A binder for this site, on an IPExxxVDY family protein from a Flavobacteriales bacterium, faces a mixed chemical problem. It must cover hydrophobic side chains on the target's strands, satisfy exposed backbone groups, and accommodate charged loops nearby.

The target: MKKTLFLDDIGLPEIKVLAINSHAKAYKLCWNINKELKLNFQKSEYKEITTQQKFLQYKHYNNDEVEYNIIANRSQRGYFIPDQKGVNYFLIINKKKTEYQKKEIIEKLRGNKEILYVSEIEIKKSTYIERFINDTKN

The starting nanobody: QVQLVESGGGLVQPGRSLRLSCAASGYTFSNYVMAWYRQAPGKQRELVASIFNNYPPNYADSVKGRFTISRDNGKNTVYLQMNSLKPEDTAVYYCNVVPDDYWGQGTQVTVSS

In silico complex, binder last:
Amino acid sequence: MKKTLFLDDIGLPEIKVLAINSHAKAYKLCWNINKELKLNFQKSEYKEITTQQKFLQYKHYNNDEVEYNIIANRSQRGYFIPDQKGVNYFLIINKKKTEYQKKEIIEKLRGNKEILYVSEIEIKKSTYIERFINDTKN
Amino acid sequence: QVQLVESGGGLVQPGRSLRLSCAASGYTFSNYVMAWYRQAPGKQRELVASIFNNYPPNYADSVKGRFTISRDNGKNTVYLQMNSLKPEDTAVYYCNVVPDDYWGQGTQVTVSS
Repeated sequence: MKKTLFLDDIGLPEIKVLAINSHAKAYKLCWNINKELKLNFQKSEYKEITTQQKFLQYKHYNNDEVEYNIIANRSQRGYFIPDQKGVNYFLIINKKKTEYQKKEIIEKLRGNKEILYVSEIEIKKSTYIERFINDTKN
Repeated sequence: QVQLVESGGGLVQPGRSLRLSCAASGYTFSNYVMAWYRQAPGKQRELVASIFNNYPPNYADSVKGRFTISRDNGKNTVYLQMNSLKPEDTAVYYCNVVPDDYWGQGTQVTVSS
């Protein structure tokens, strides 16, 4: 069964997803991003509802809402987004940002020595789009 | 076995151009970041440019607008077009495949009057 989700059609929070490639372990990557962007990523865990797969996750809260998520794409049992195997980490931006604010975030990340590559990805084409969304409101 | 061979370096005057090539053997690029680094004498290697899949390339601020990274997947080759060269660009340039940390031997670029 094909699962299709139209973010614009149902009033879900607008999210943006960045692909981040880095050799750093999740804790070191998050420490560097906390320093660079003046954030407070705290360790969490993503558990995929259907498969029960677990992925390393870090969350930054603003006013008791998750503003940013970082999720490792690889676990011992597979990939968070299997059709994007070359991506090491995803940064999910849960709060609405202007294009200027998004560009500023991307440029700051590109300036970090631990980050080899960062780019926004199109989530509408992913068969796993629900994984990006399921954790954004809770 | 993965091998990376850089070429195209040389001695040039400021303001001139060079095109570096990195030929890879032993695998396909589709799931890897390809990167150019440079290392000046007495300094640490620094990331110059990176390219991943069909997404837009990333560039260091010091080369943005002057350098262009590209790739030819049919030839397993990555290029760095370096325009408007400055003495500060003098370094050994290395190509690298992420995440497997394979490095070429480097190619010298010297920009001098």

Numbering runs sequentially along each chain, without an antibody scheme. All structures and binding outcomes here are computed, and none has been tested experimentally.

Initially, the binder's CDR2 loop lies along target Tyr117 and Val118, while framework residues Tyr37 and Leu47 cover target Leu116. Each step makes one or more swaps in the incumbent, the best design so far. Swapped residues always belong to the binder.

Q: Is binding preserved with tyrosine in place of Phe52, in CDR2?

A: Preserved and improved, the prediction says. Phenylalanine lies against target Gly86, Val87 and Tyr117. Tyrosine keeps the latter two and hydrogen-bonds to target Gln84, plausibly through its added hydroxyl. Tyr52 is carried forward.

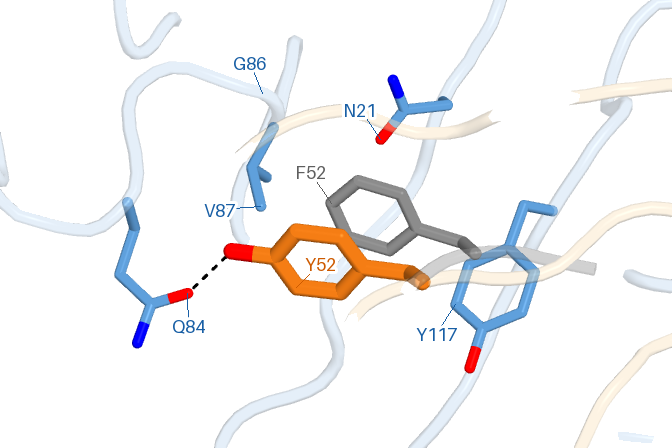
Tyrosine in place of Phe52 near target Gln84, Val87 and Tyr117, with the old side chain gray, the new orange and the target blue. In every panel, a dashed line is a polar contact in that particular model; the text goes by what most predictions agree on, which may be fewer bonds.

Q: Would serine in place of Pro99, in CDR3, be expected to raise or lower binding?

A: Raise it, most likely. Both residues rest against target Gly86, so the contacts do not explain the gain. Losing proline's ring may let the loop settle more comfortably. Ser99 stays.

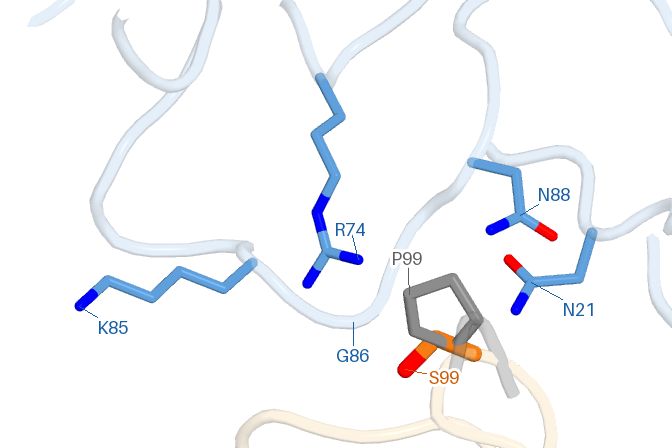
Serine in place of Pro99, with target Lys85, Gly86 and Asn88.

Q: Would a variant with aspartate in place of Thr28 and glutamate in place of Asp100 outcompete the incumbent?

A: Yes, the models suggest it would. Position 28, in CDR1, has no lasting target contact either way. In CDR3, the longer glutamate retains the salt bridge to target Arg74, and elsewhere binder Tyr32 gains contact with target Lys85. Neither swap can be credited alone, and both are kept.

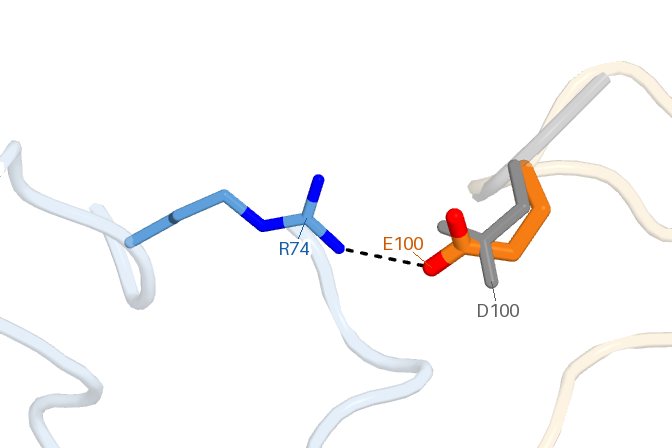
Glutamate in place of Asp100, with target Arg74.

Q: Is binding preserved with glycine in place of Asn31, in CDR1?

A: Yes, it is predicted to be essentially preserved. Asparagine only grazes target Asp83 and Gly86, whereas glycine forms a backbone-to-backbone hydrogen bond with Gly86. The added flexibility may offset that bond. The incumbent keeps Asn31.

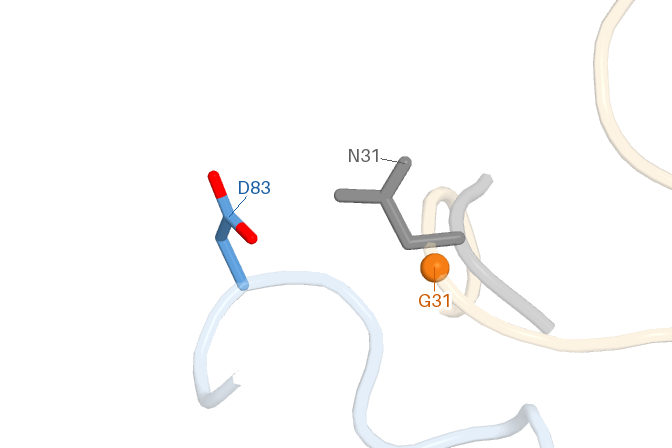
Glycine in place of Asn31, with target Asp83.

Q: Would arginine in place of Ser50 and phenylalanine in place of Tyr55, both in CDR2, be expected to raise or lower binding?

A: Lower it sharply, most likely, and no reliable complex emerges. In the incumbent, Ser50 hydrogen-bonds to the backbone of target Leu116 and touches Tyr117. Tyr55 lies against target Ile121 and bonds to the Glu122 backbone. Arginine may crowd the interface, and phenylalanine lacks a hydroxyl, but the blame cannot be divided. Both are dropped.

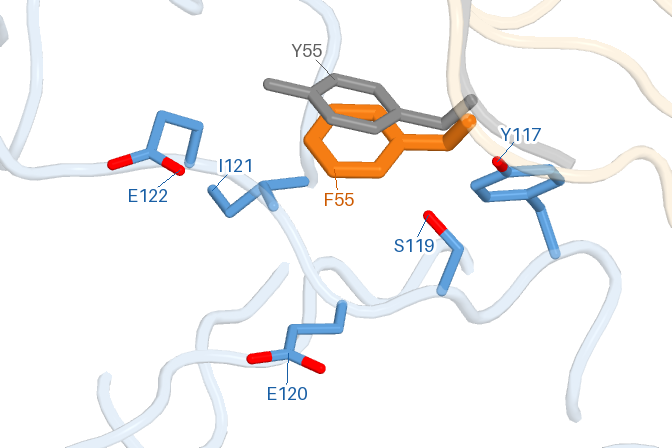
Phenylalanine in place of Tyr55, overlaid on the earlier pose, with target Ile121 and Glu122.

Q: Would a variant with glycine in place of Asn53, in CDR2, outcompete the incumbent?

A: Plausibly not; they look evenly matched in the models. Neither residue engages the target consistently, so there seems little to lose. The incumbent stands.

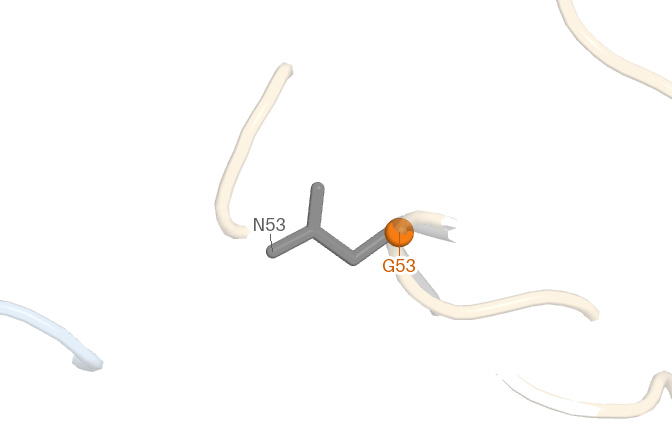
Glycine in place of Asn53, with no target residue close enough to draw.

Q: Is binding preserved with tyrosine in place of Asn58 and threonine in place of Ser99?

A: No, predicted binding falls steeply, and the binder's placement becomes uncertain. Asn58, in CDR2, had nestled against target Arg110 and Tyr117 while hydrogen-bonding to the Val118 backbone; Ser99 had touched target Gly86. A ring cannot easily mimic that amide, and threonine adds a branch, so either could be responsible. Neither is kept.

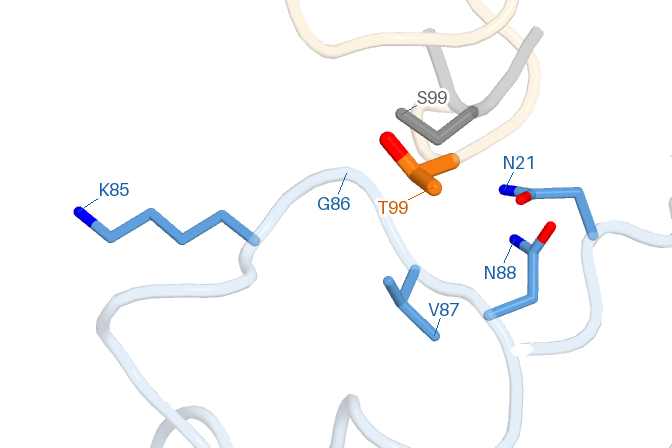
Threonine in place of Ser99, with target Lys85, Gly86 and Val87.

Q: Would serine in place of Tyr55 be expected to raise or lower binding?

A: Lower it greatly, most likely, with no dependable binding geometry. Serine retains a hydroxyl but is probably too short to cover target Ile121 or reach the Glu122 backbone. Tyr55 stays.

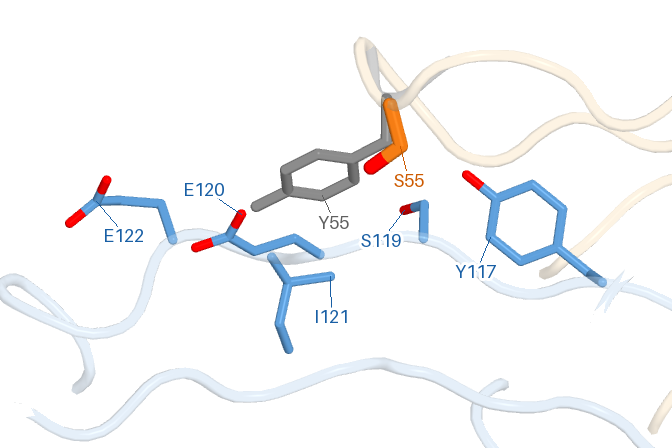
Serine in place of Tyr55, overlaid on the earlier pose, with target Ile121 and Glu122.

Q: Would a variant with isoleucine in place of Ser50 outcompete the incumbent?

A: No, it is predicted to lose badly, and its docking is unresolved. Target Leu116 and Tyr117 might seem to invite a hydrophobic neighbor, but serine's hydrogen bond is to the Leu116 backbone. Isoleucine, like arginine earlier, is bulkier and lacks the hydroxyl, suggesting a tight, polar niche. Ser50 stays.

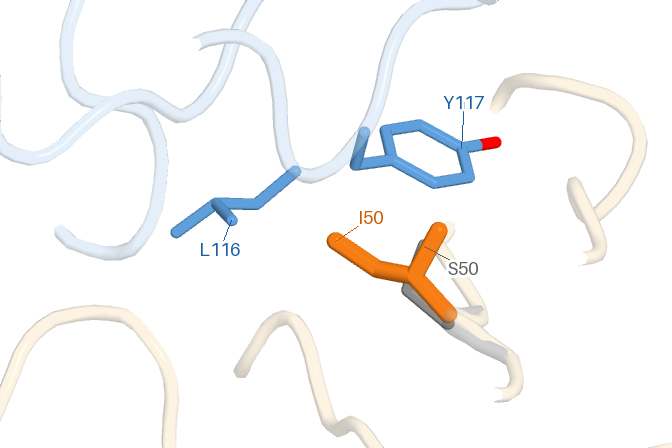
Isoleucine in place of Ser50, overlaid on the earlier pose, with target Leu116 and Tyr117.

Q: Is binding preserved with glycine in place of Tyr52?

A: No, it is much reduced in the prediction. The incumbent's tyrosine contacts target Ala19, Val87, Tyr117 and Ile121 and bonds to Gln84; glycine merely brushes Tyr117. Binder Ser50 loses its contact with Tyr117, and binder Tyr55 leaves Ile121 and Glu122 for target Ile106 and a backbone bond with Tyr117. Binder Tyr37 gains a bond to target His23. Bulk at 52 apparently helps position its neighbors, and the swap is dropped.

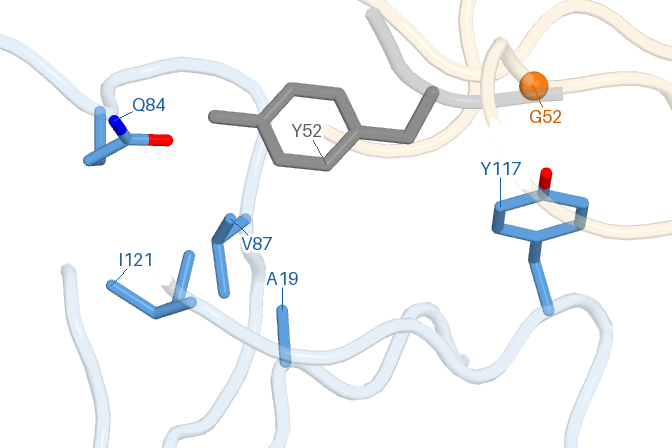
Glycine in place of Tyr52, with target Ala19, Val87 and Tyr117.

Q: Would asparagine in place of Tyr52 and phenylalanine in place of Tyr55 be expected to raise or lower binding?

A: Lower it substantially, most likely; no trustworthy arrangement is found. Asparagine offers little hydrophobic surface to target Val87 and Tyr117, and phenylalanine's side chain cannot hydrogen-bond to target Glu122. Either loss could matter, and both swaps are discarded.

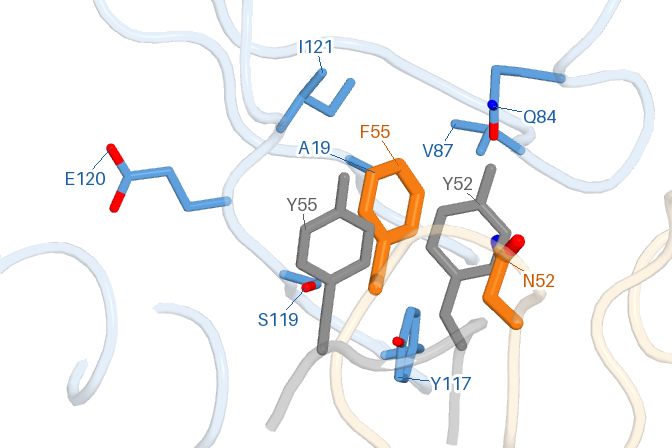
Asparagine in place of Tyr52 and phenylalanine in place of Tyr55, with target Val87, Tyr117 and Ile121.

Q: Would a variant with glutamine in place of Tyr32, in CDR1, and phenylalanine in place of Asn58 outcompete the incumbent?

A: No, it would be expected to lose heavily, and the models cannot place it with confidence. The swaps remove the ring lying over target Lys85 and Gly86 and the amide beside target Val118. This echoes the earlier aromatic at 58, though both came with another swap. The incumbent stands.

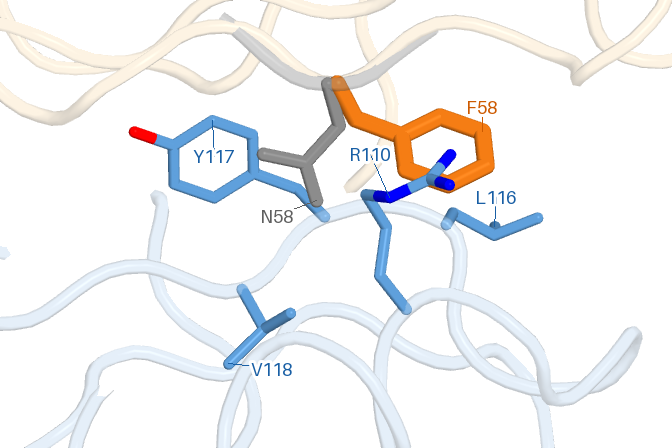
Phenylalanine in place of Asn58, overlaid on the earlier pose, with target Arg110, Tyr117 and Val118.

Q: Is binding preserved with lysine in place of Ser99?

A: No, modeled binding drops markedly. Lysine gives up target Gly86 and only skims Tyr79. Binder Tyr32 also loses target Lys85, and binder Tyr52 loses target Ile121. A long, positive side chain may fit poorly beside a loop already bearing a lysine. Ser99 stays.

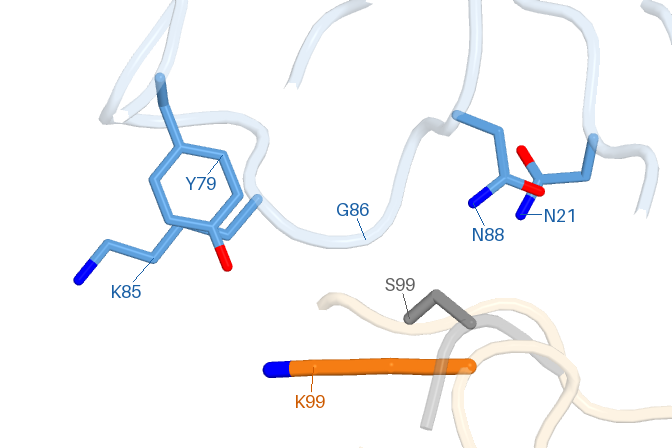
Lysine in place of Ser99, with target Tyr79, Lys85 and Gly86.

Q: Would lysine in place of Tyr55 be expected to raise or lower binding?

A: Lower it by a wide margin, most likely, leaving no credible complex. Target Glu120 and Glu122 might appear attractive to lysine, but tyrosine's partners are Ile121 and the Glu122 backbone. A flexible, charged chain seems a poor substitute for the ring and hydroxyl. Tyr55 stays.

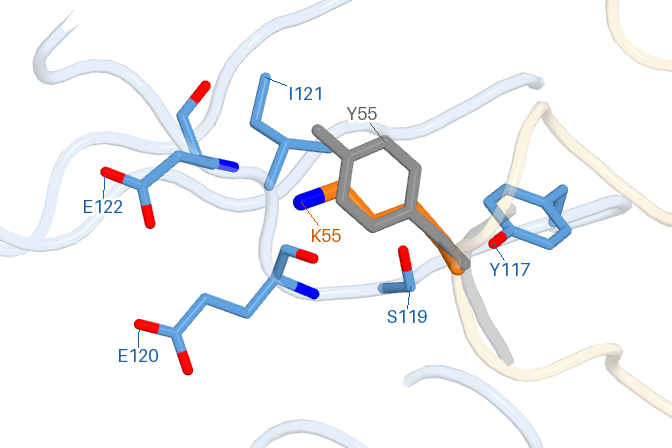
Lysine in place of Tyr55, overlaid on the earlier pose, with target Glu120, Ile121 and Glu122.

Q: Would a variant with phenylalanine in place of Tyr52 and isoleucine in place of Asn58 outcompete the incumbent?

A: No, it is predicted to fall far behind, and the binder shifts. Phe52 keeps only target Tyr117, while Ile58 touches Leu116 and Tyr117 but loses Arg110 and the Val118 bond. Binder Leu47 and Ser50 release target Leu116, and binder Tyr55 releases Ile121. New bonds, from binder Tyr37 to target His23 and from Ser50's backbone to Tyr117, apparently do not compensate. The starting design accommodates Phe52, which casts suspicion on isoleucine without isolating it. Both are dropped.

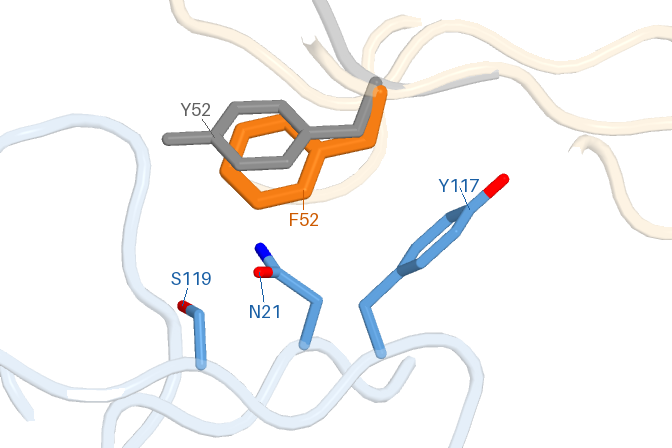
Phenylalanine in place of Tyr52, with the old binder laid onto the new pose, beside target Asn21, Tyr117 and Ser119.

Q: Is binding preserved with leucine in place of Tyr52 and glycine in place of Asn53?

A: Preserved and improved, according to the models. Leucine retains target Tyr117 but gives up Ala19, Val87, Ile121 and the Gln84 bond, while position 53 still has no regular partner. These contacts do not explain the gain. Gly53 alone made little difference, which points to leucine or to the combination. Both are kept.

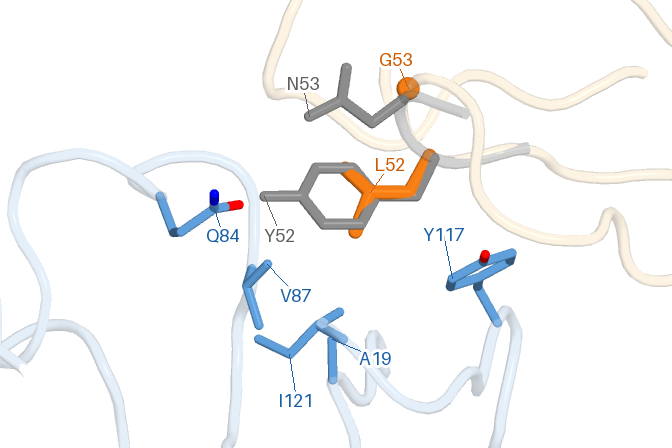
Leucine in place of Tyr52 and glycine in place of Asn53, with target Gln84, Val87 and Tyr117.

This design is the best overall, carrying Asp28, Leu52, Gly53, Ser99 and Glu100. It has a confidently modeled interface and is predicted to bind far better than the start.

Its sequence: QVQLVESGGGLVQPGRSLRLSCAASGYDFSNYVMAWYRQAPGKQRELVASILGNYPPNYADSVKGRFTISRDNGKNTVYLQMNSLKPEDTAVYYCNVVSEDYWGQGTQVTVSS

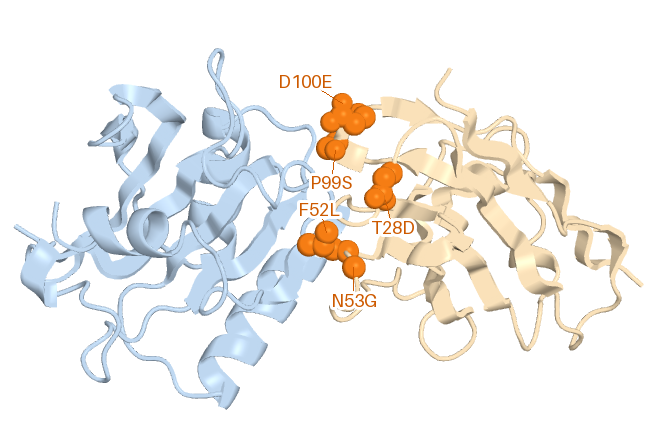
The final complex, with the target pale blue, the binder pale orange and side chains that differ from the start as orange spheres.

The predictions favor a binder that combines hydrophobic cover with backbone hydrogen bonds along the target's stretch from Leu116 to Glu122. Binder Leu47 and Val98 cover target Leu116, while Val33 and Pro56 engage target Tyr117. Position 52 does best with a sizable hydrophobic side chain against Tyr117: leucine, alongside Gly53, or else tyrosine. Small, polar Ser50 bonds to the Leu116 backbone, and Tyr55 supplies a ring for Ile121 and a hydrogen bond to the Glu122 backbone. Asn58 serves the Val118 backbone, although its replacements were only tried in pairs. At the target's loops, the favored design has Tyr32 over Lys85, compact Ser99 beside Gly86 and acidic Glu100 facing Arg74.

The models tolerate glycine at 31 or 53. They argue against bulk at 50, glycine at 52, replacing Tyr55, lysine at 99 and, less certainly, large hydrophobic residues at 58.